The surface that the starting minibinder covered on its target, a DUF721 domain-containing protein from a Rickettsiales bacterium, was mostly a greasy helical stripe near the N-terminus, with a neighbouring patch of aromatic and charged residues. Nothing was measured at the bench: all structures and outcomes here came from computational prediction.

Target: MVKRIKKTKSISSLVPLILKPLKKKKSNELFQIQLYWQKIFNDEVFNFSFPNRIFFHRNLRTLEIKVKEKKIIEISYNSEFILSEINRFFGDKYIQSIKFLKE

Starting binder: HHSHESASEARRRRFIRRIFRLFRQILVDEYERRRRELIASGASEEAFRELRRELREALRQLMRAMNEMLQ

Modelled complex:
Amino acid sequence: MVKRIKKTKSISSLVPLILKPLKKKKSNELFQIQLYWQKIFNDEVFNFSFPNRIFFHRNLRTLEIKVKEKKIIEISYNSEFILSEINRFFGDKYIQSIKFLKE
Amino acid sequence: HHSHESASEARRRRFIRRIFRLFRQILVDEYERRRRELIASGASEEAFRELRRELREALRQLMRAMNEMLQ
């Protein structure tokens, strides 16, 4: 997708635009994962997935990831890698388990 | 002071500092792009000074926003 950039807003006028995703923040852990998802995973295949919610399953803090149906098998093979990268992002083992959901 | 930071608050502060580092790089990259355009067009020294002022103002605004979130 190519967007035409018309002329010349000052660089400082970009700051509100860059900050916009943070304005409705609750700086909770789910929001942090959602906002940073593409940066945590530098692989195009993760464009087919989205961190949907955090919940407890069998006493494990679990991240539910929605995945487009055609990629669910491929992405589910990466469960341990995904968990490792999320916990590296947090600096502790906050997420303990991952569950994939088709859609 | 800062002796009893919870794990949740530590994660939040780390995230805020990390994302604002990315935002700063976005502004610097845009500044460099525009600086190259000024060079290519043979722009006046005043145009370069104005561009530097714009970057400084943008970075100041960004730092204020980060500090407000870290409070």

Both binder helices lay against the stripe, formed by target I11, V15, I18, L19 and L22. Near the start of helix 1, binder R11 made salt bridges with target E29 and D92, while binder R18 rested on target Y36 and F89. Each design was made from, and compared with, the current lead, initially this sequence.

E9Q was predicted to be neutral and was not kept. The swap removed a negative charge from helix 1, but neither side chain had a steady contact with the target.

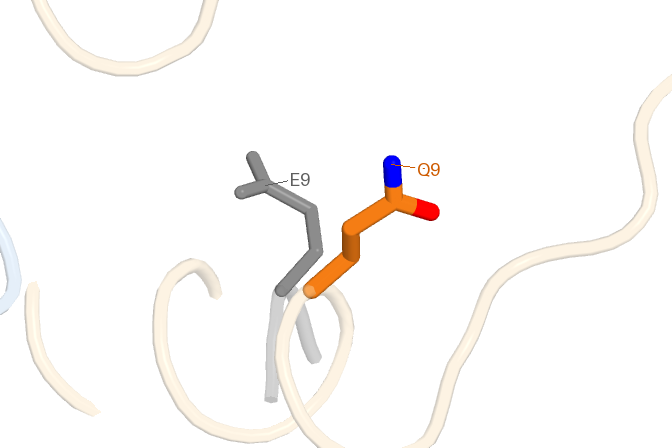
The E9Q site, with no target residue near enough to draw; close-ups show old side chains in gray, new ones in orange and target residues in blue. Dashes in these pictures mark polar contacts in a single prediction; the discussion ignores those that don't recur across predictions.

R18F+R34F ranked worse, and the complex could not be modelled with confidence. The two helix 1 arginines had hydrogen-bonded to the backbone of target F89 and K9, respectively. Phenylalanine side chains cannot do that, a plausible cost, though neither swap was tried alone.

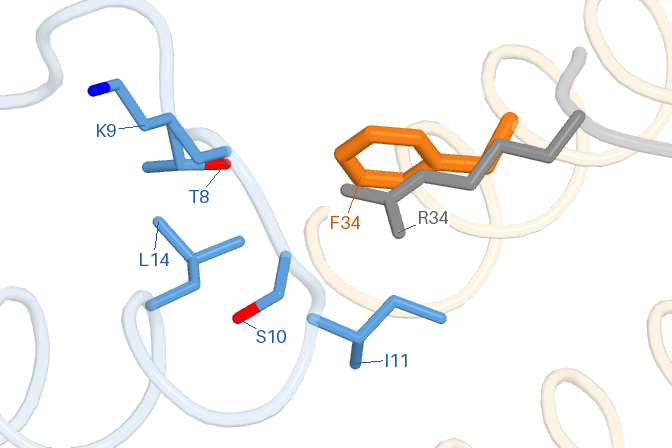
R34F beside target K9, S10 and I11.

S6T left the ranking about where it was. This loop position had no stable partner on the target, with or without threonine's extra methyl group.

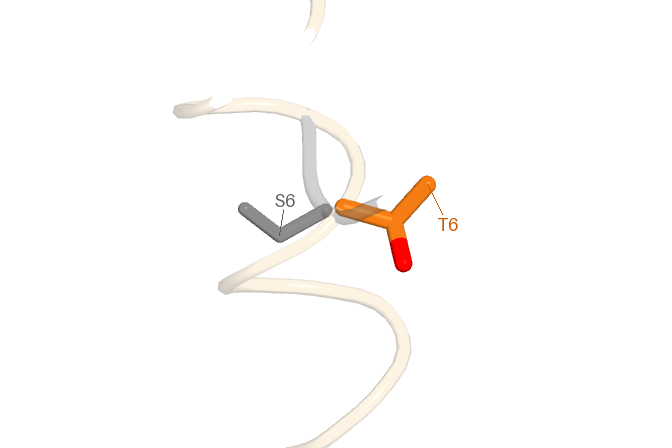
The S6T site, with no target residue close enough to show.

With F15Y+F23W+R34A, predicted affinity fell sharply and no reliable pose emerged. In the current lead, binder F15 touched target Q32, F23 nestled against target I18, L19 and L22, and R34 held the backbone of target K9. Larger rings may have crowded the interface, and alanine could not supply arginine's hydrogen bond, but the causes could not be separated.

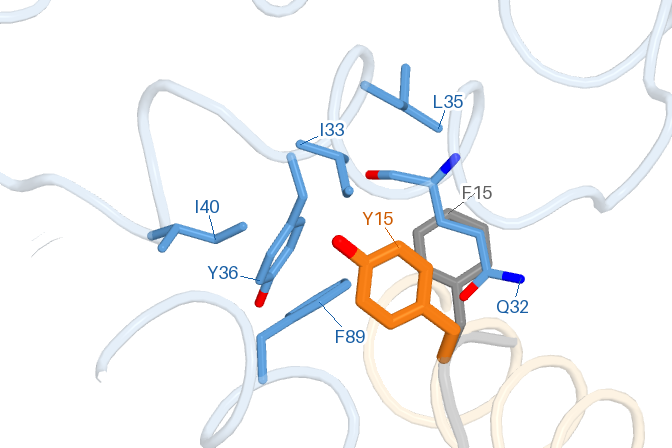
F15Y laid onto the earlier pose, near target Q32, L35 and Y36.

A7F+R11N was predicted to strengthen binding and became the current lead. The pose shifted. Binder A7 had only grazed target D92, whereas F7 lay against target F48, S49, K66 and V67. Binder N11 gave up arginine's salt bridges, instead touching target F50 and hydrogen-bonding to K66, while binder R18 left target F89.

The new site plausibly suited both swaps: an aromatic ring can cover nonpolar surface, including a lysine's carbon chain, and a neutral amide can accept a hydrogen bond from lysine, which would repel arginine.

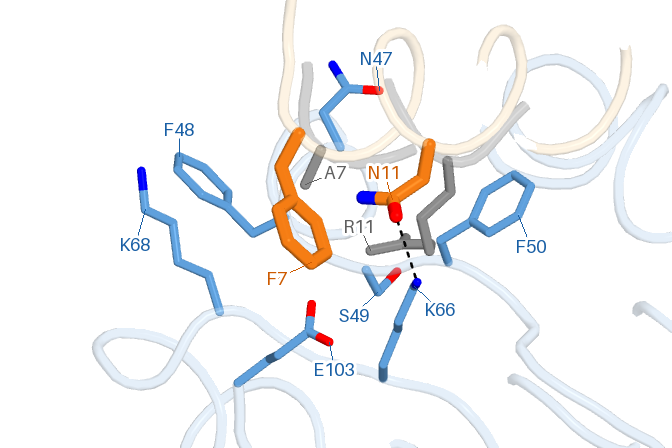
A7F+R11N, with the old binder laid onto the new pose, near target F48, S49, F50 and K66.

S8G+E9Q ranked better and was carried forward. Binder G8 shed serine's other contacts but retained a backbone-to-backbone hydrogen bond with target N47. Binder Q9 settled on target F46, where glutamate had merely brushed target Q38, and binder S6 gained a hydrogen bond to target N47. Glycine may have let helix 1 approach more closely. However, E9Q had been neutral only in the old pose, so either swap could have contributed.

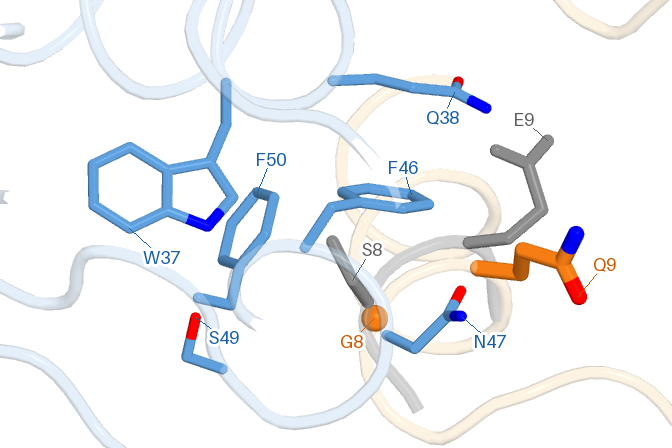
S8G+E9Q near target Q38, F46 and N47.

Predicted affinity rose with I19V, which joined the current lead. Both isoleucine and valine, one carbon smaller, rested on target F31 from helix 1. The shorter side chain may have fitted more comfortably, but the contacts did not explain the gain.

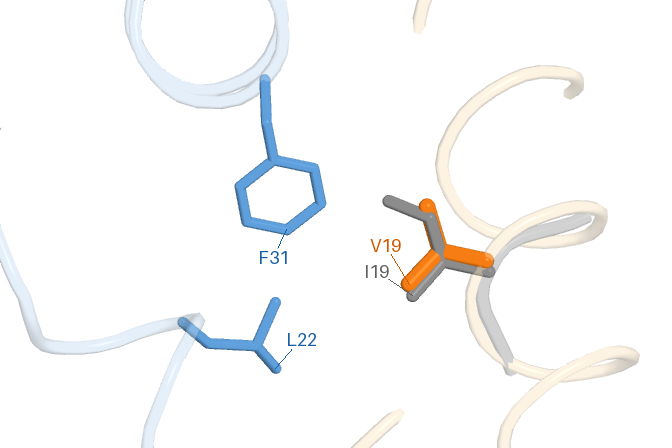
I19V beside target L22 and F31.

R12F+S41A made no appreciable difference to the ranking and was set aside. On helix 1, arginine had only skimmed the target, while F12 packed against target L35, F46 and F50; position 41 stayed out of contact. Meanwhile binder M69 lost target L35, and binder R14 came near the like-charged target K66, perhaps offsetting the new packing.

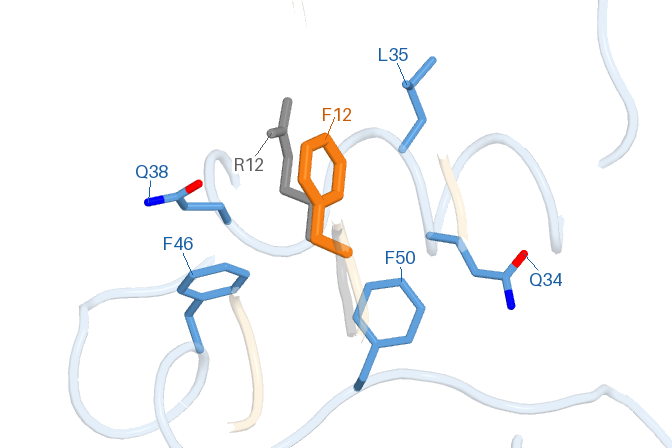
R12F among target L35, F46 and F50.

R12F+A58G+Q61M was predicted to be beneficial and took over as the current lead. Binder F12 met target L35 and F50. On helix 2, G58 largely gave up alanine's contacts with target I11 and S12, and M61 replaced glutamine against target V15, a better chemical match for a greasy partner. Binder L27 also reached target L14, and binder L62 reached target V15. Since R12F had not helped alongside S41A, closer seating of helix 2 was a possible explanation, although no swap was isolated.

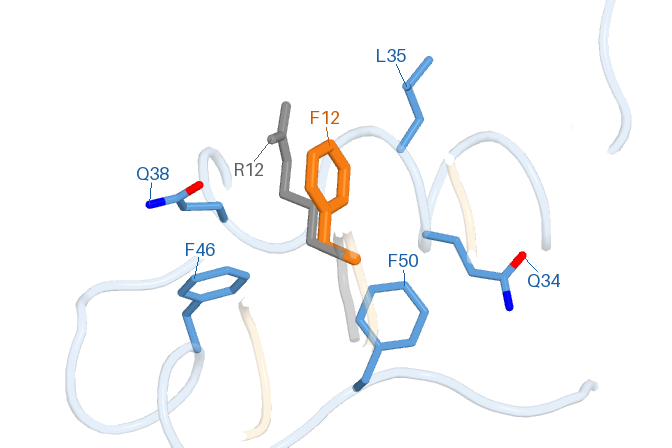
R12F with target L35, F50 and their neighbours.

F12L+E54K was predicted to weaken binding. Binder L12 touched target F46 and F50 but not L35. On helix 2, E54 had accepted a hydrogen bond from the backbone of target I11; lysine could not, and touched only target S10. Binder Y31 and L51 also lost target I11. An acid suits the exposed backbone NH groups at the start of a helix, so the charge reversal was a reasonable suspect, without clearing F12L.

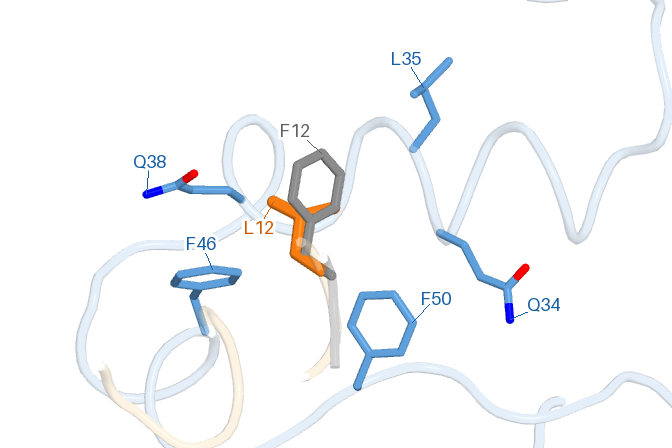
F12L near target L35, F46 and F50.

For S6T+Q71N, predicted affinity held steady and the current lead stayed. Binder T6 still touched target N47 but lacked serine's hydrogen bond, suggesting that this bond mattered little. Position 71, at the binder's tail, made no lasting contact either way.

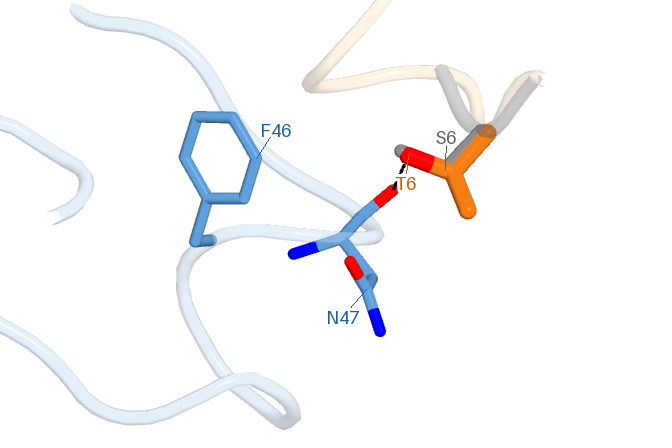
S6T next to target F46 and N47.

E50P+E54V ranked far worse. Binder V54 scarcely reached the target and, like lysine before it, could not replace glutamate's hydrogen bond to target I11. Position 50 made no steady contact, but proline lacks a backbone NH and may have distorted helix 2. Consistent with that, binder L51, E57 and M69 lost target I11, S12 and L22, respectively.

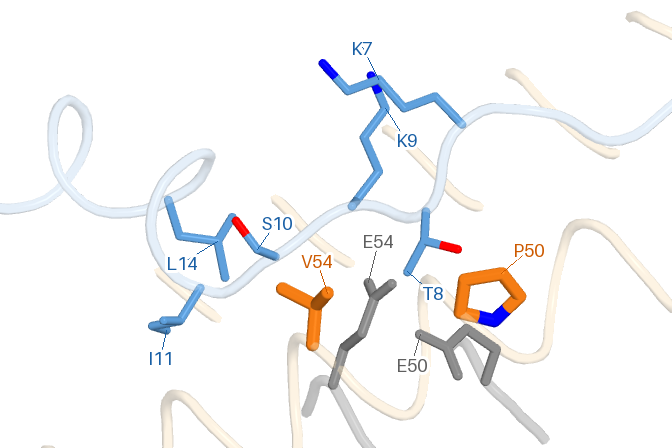
E54V and E50P near target K9, S10 and I11.

Y31I+L55N was predicted to be strongly deleterious. Binder I31 still touched target I11, as tyrosine had, while N55 lost leucine's faint contact with it. Nearby, binder L27 lost target L14 and V15, and binder L51 lost target I11. A smaller residue on helix 1 and a polar one on helix 2 may have loosened the packing that held both against the stripe.

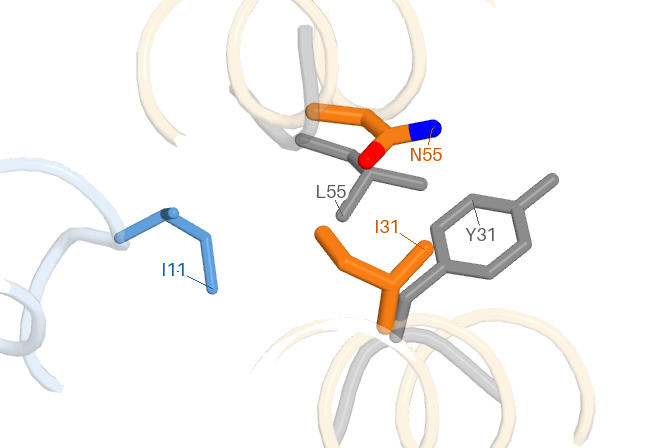
Y31I and L55N around target I11.

S6T+E37A+L59F ranked level with the current lead and was not adopted. Threonine again touched target N47 without the hydrogen bond, and binder positions 37 and 59 had no steady target contact before or after.

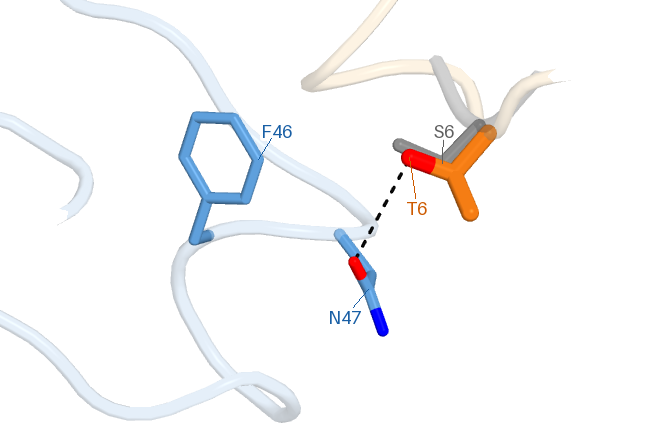
S6T alongside target F46 and N47.

Predicted affinity fell with N11H+I26Y. Binder H11 stayed on target F50 but hydrogen-bonded to target E103 instead of K66. Binder Y26 touched target I18, as isoleucine had, while neighbouring L27 lost target V15. Either the changed partner or the bulkier ring on helix 1 could have been responsible.

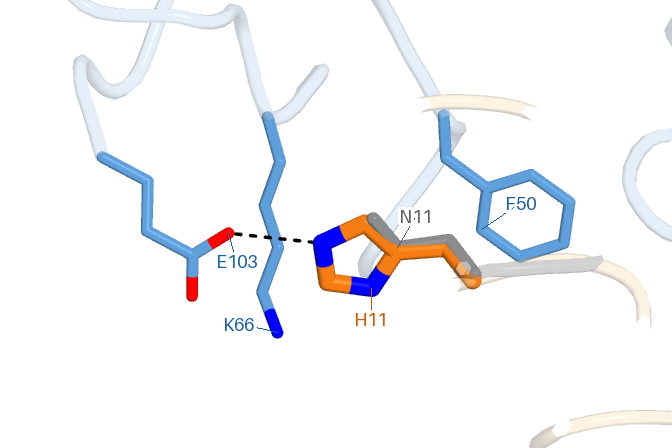
N11H among target F50, K66 and E103.

L59F alone was predicted to be neutral. Neither side chain at this helix 2 position engaged the target, and a new contact between binder M61 and target S12 brought no evident benefit.

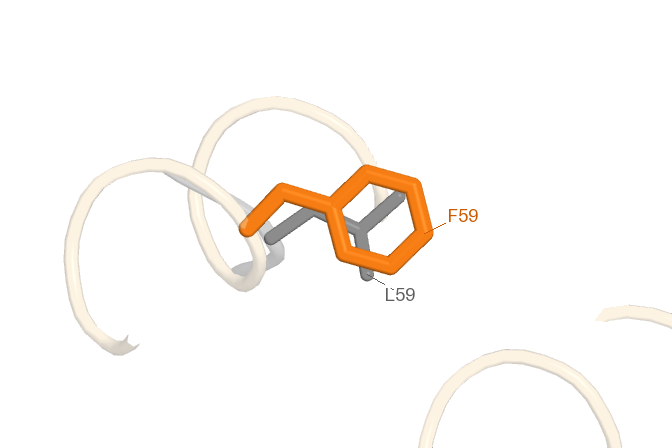
The L59F site, with no target residue within drawing range.

The best design overall carried A7F+S8G+E9Q+R11N+R12F+I19V+A58G+Q61M. It ranked far better than the start, and its interface was predicted with confidence.

Final binder: HHSHESFGQANFRRFIRRVFRLFRQILVDEYERRRRELIASGASEEAFRELRRELREGLRMLMRAMNEMLQ

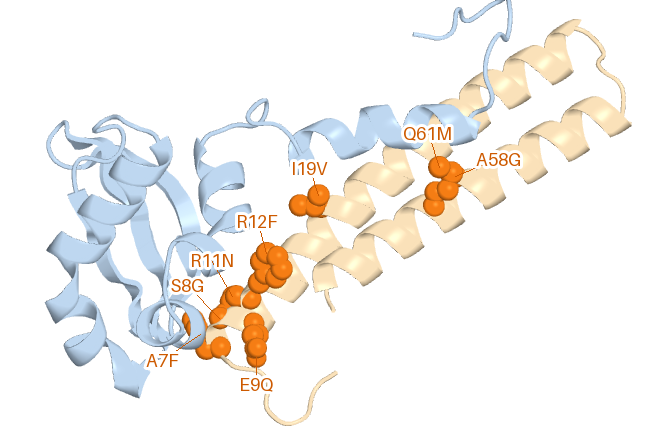
The final complex, with the target in pale blue, the binder in pale orange and side chains changed from the start as orange spheres.

The predictions favored a binder that gripped two regions. On the target's helical stripe, they favored hydrophobic side chains at binder F20, F23, I26, L27, Y31, L51, M61 and L62, with little bulk at position 58. Binder R34 and E54 secured one end through hydrogen bonds to the backbone of target K9 and I11; every design replacing either ranked worse, though always with other swaps present.

In the second region, they favored an aromatic ring at binder position 7 against target F48 and V67, glycine at 8 beside target N47, and neutral amides at 9 and 11 for target F46 and K66. Binder F12 and F15 covered target L35 and F50, and valine at 19, the only gain traced to a single swap, suited target F31.

The changes to avoid, on this largely combined evidence, were loss of those backbone hydrogen bonds, larger rings at binder positions 15, 23 or 26, proline within helix 2, and smaller or more polar residues at 31 and 55. Swaps at binder positions 6, 37, 41, 59 and 71 offered little predicted gain or loss.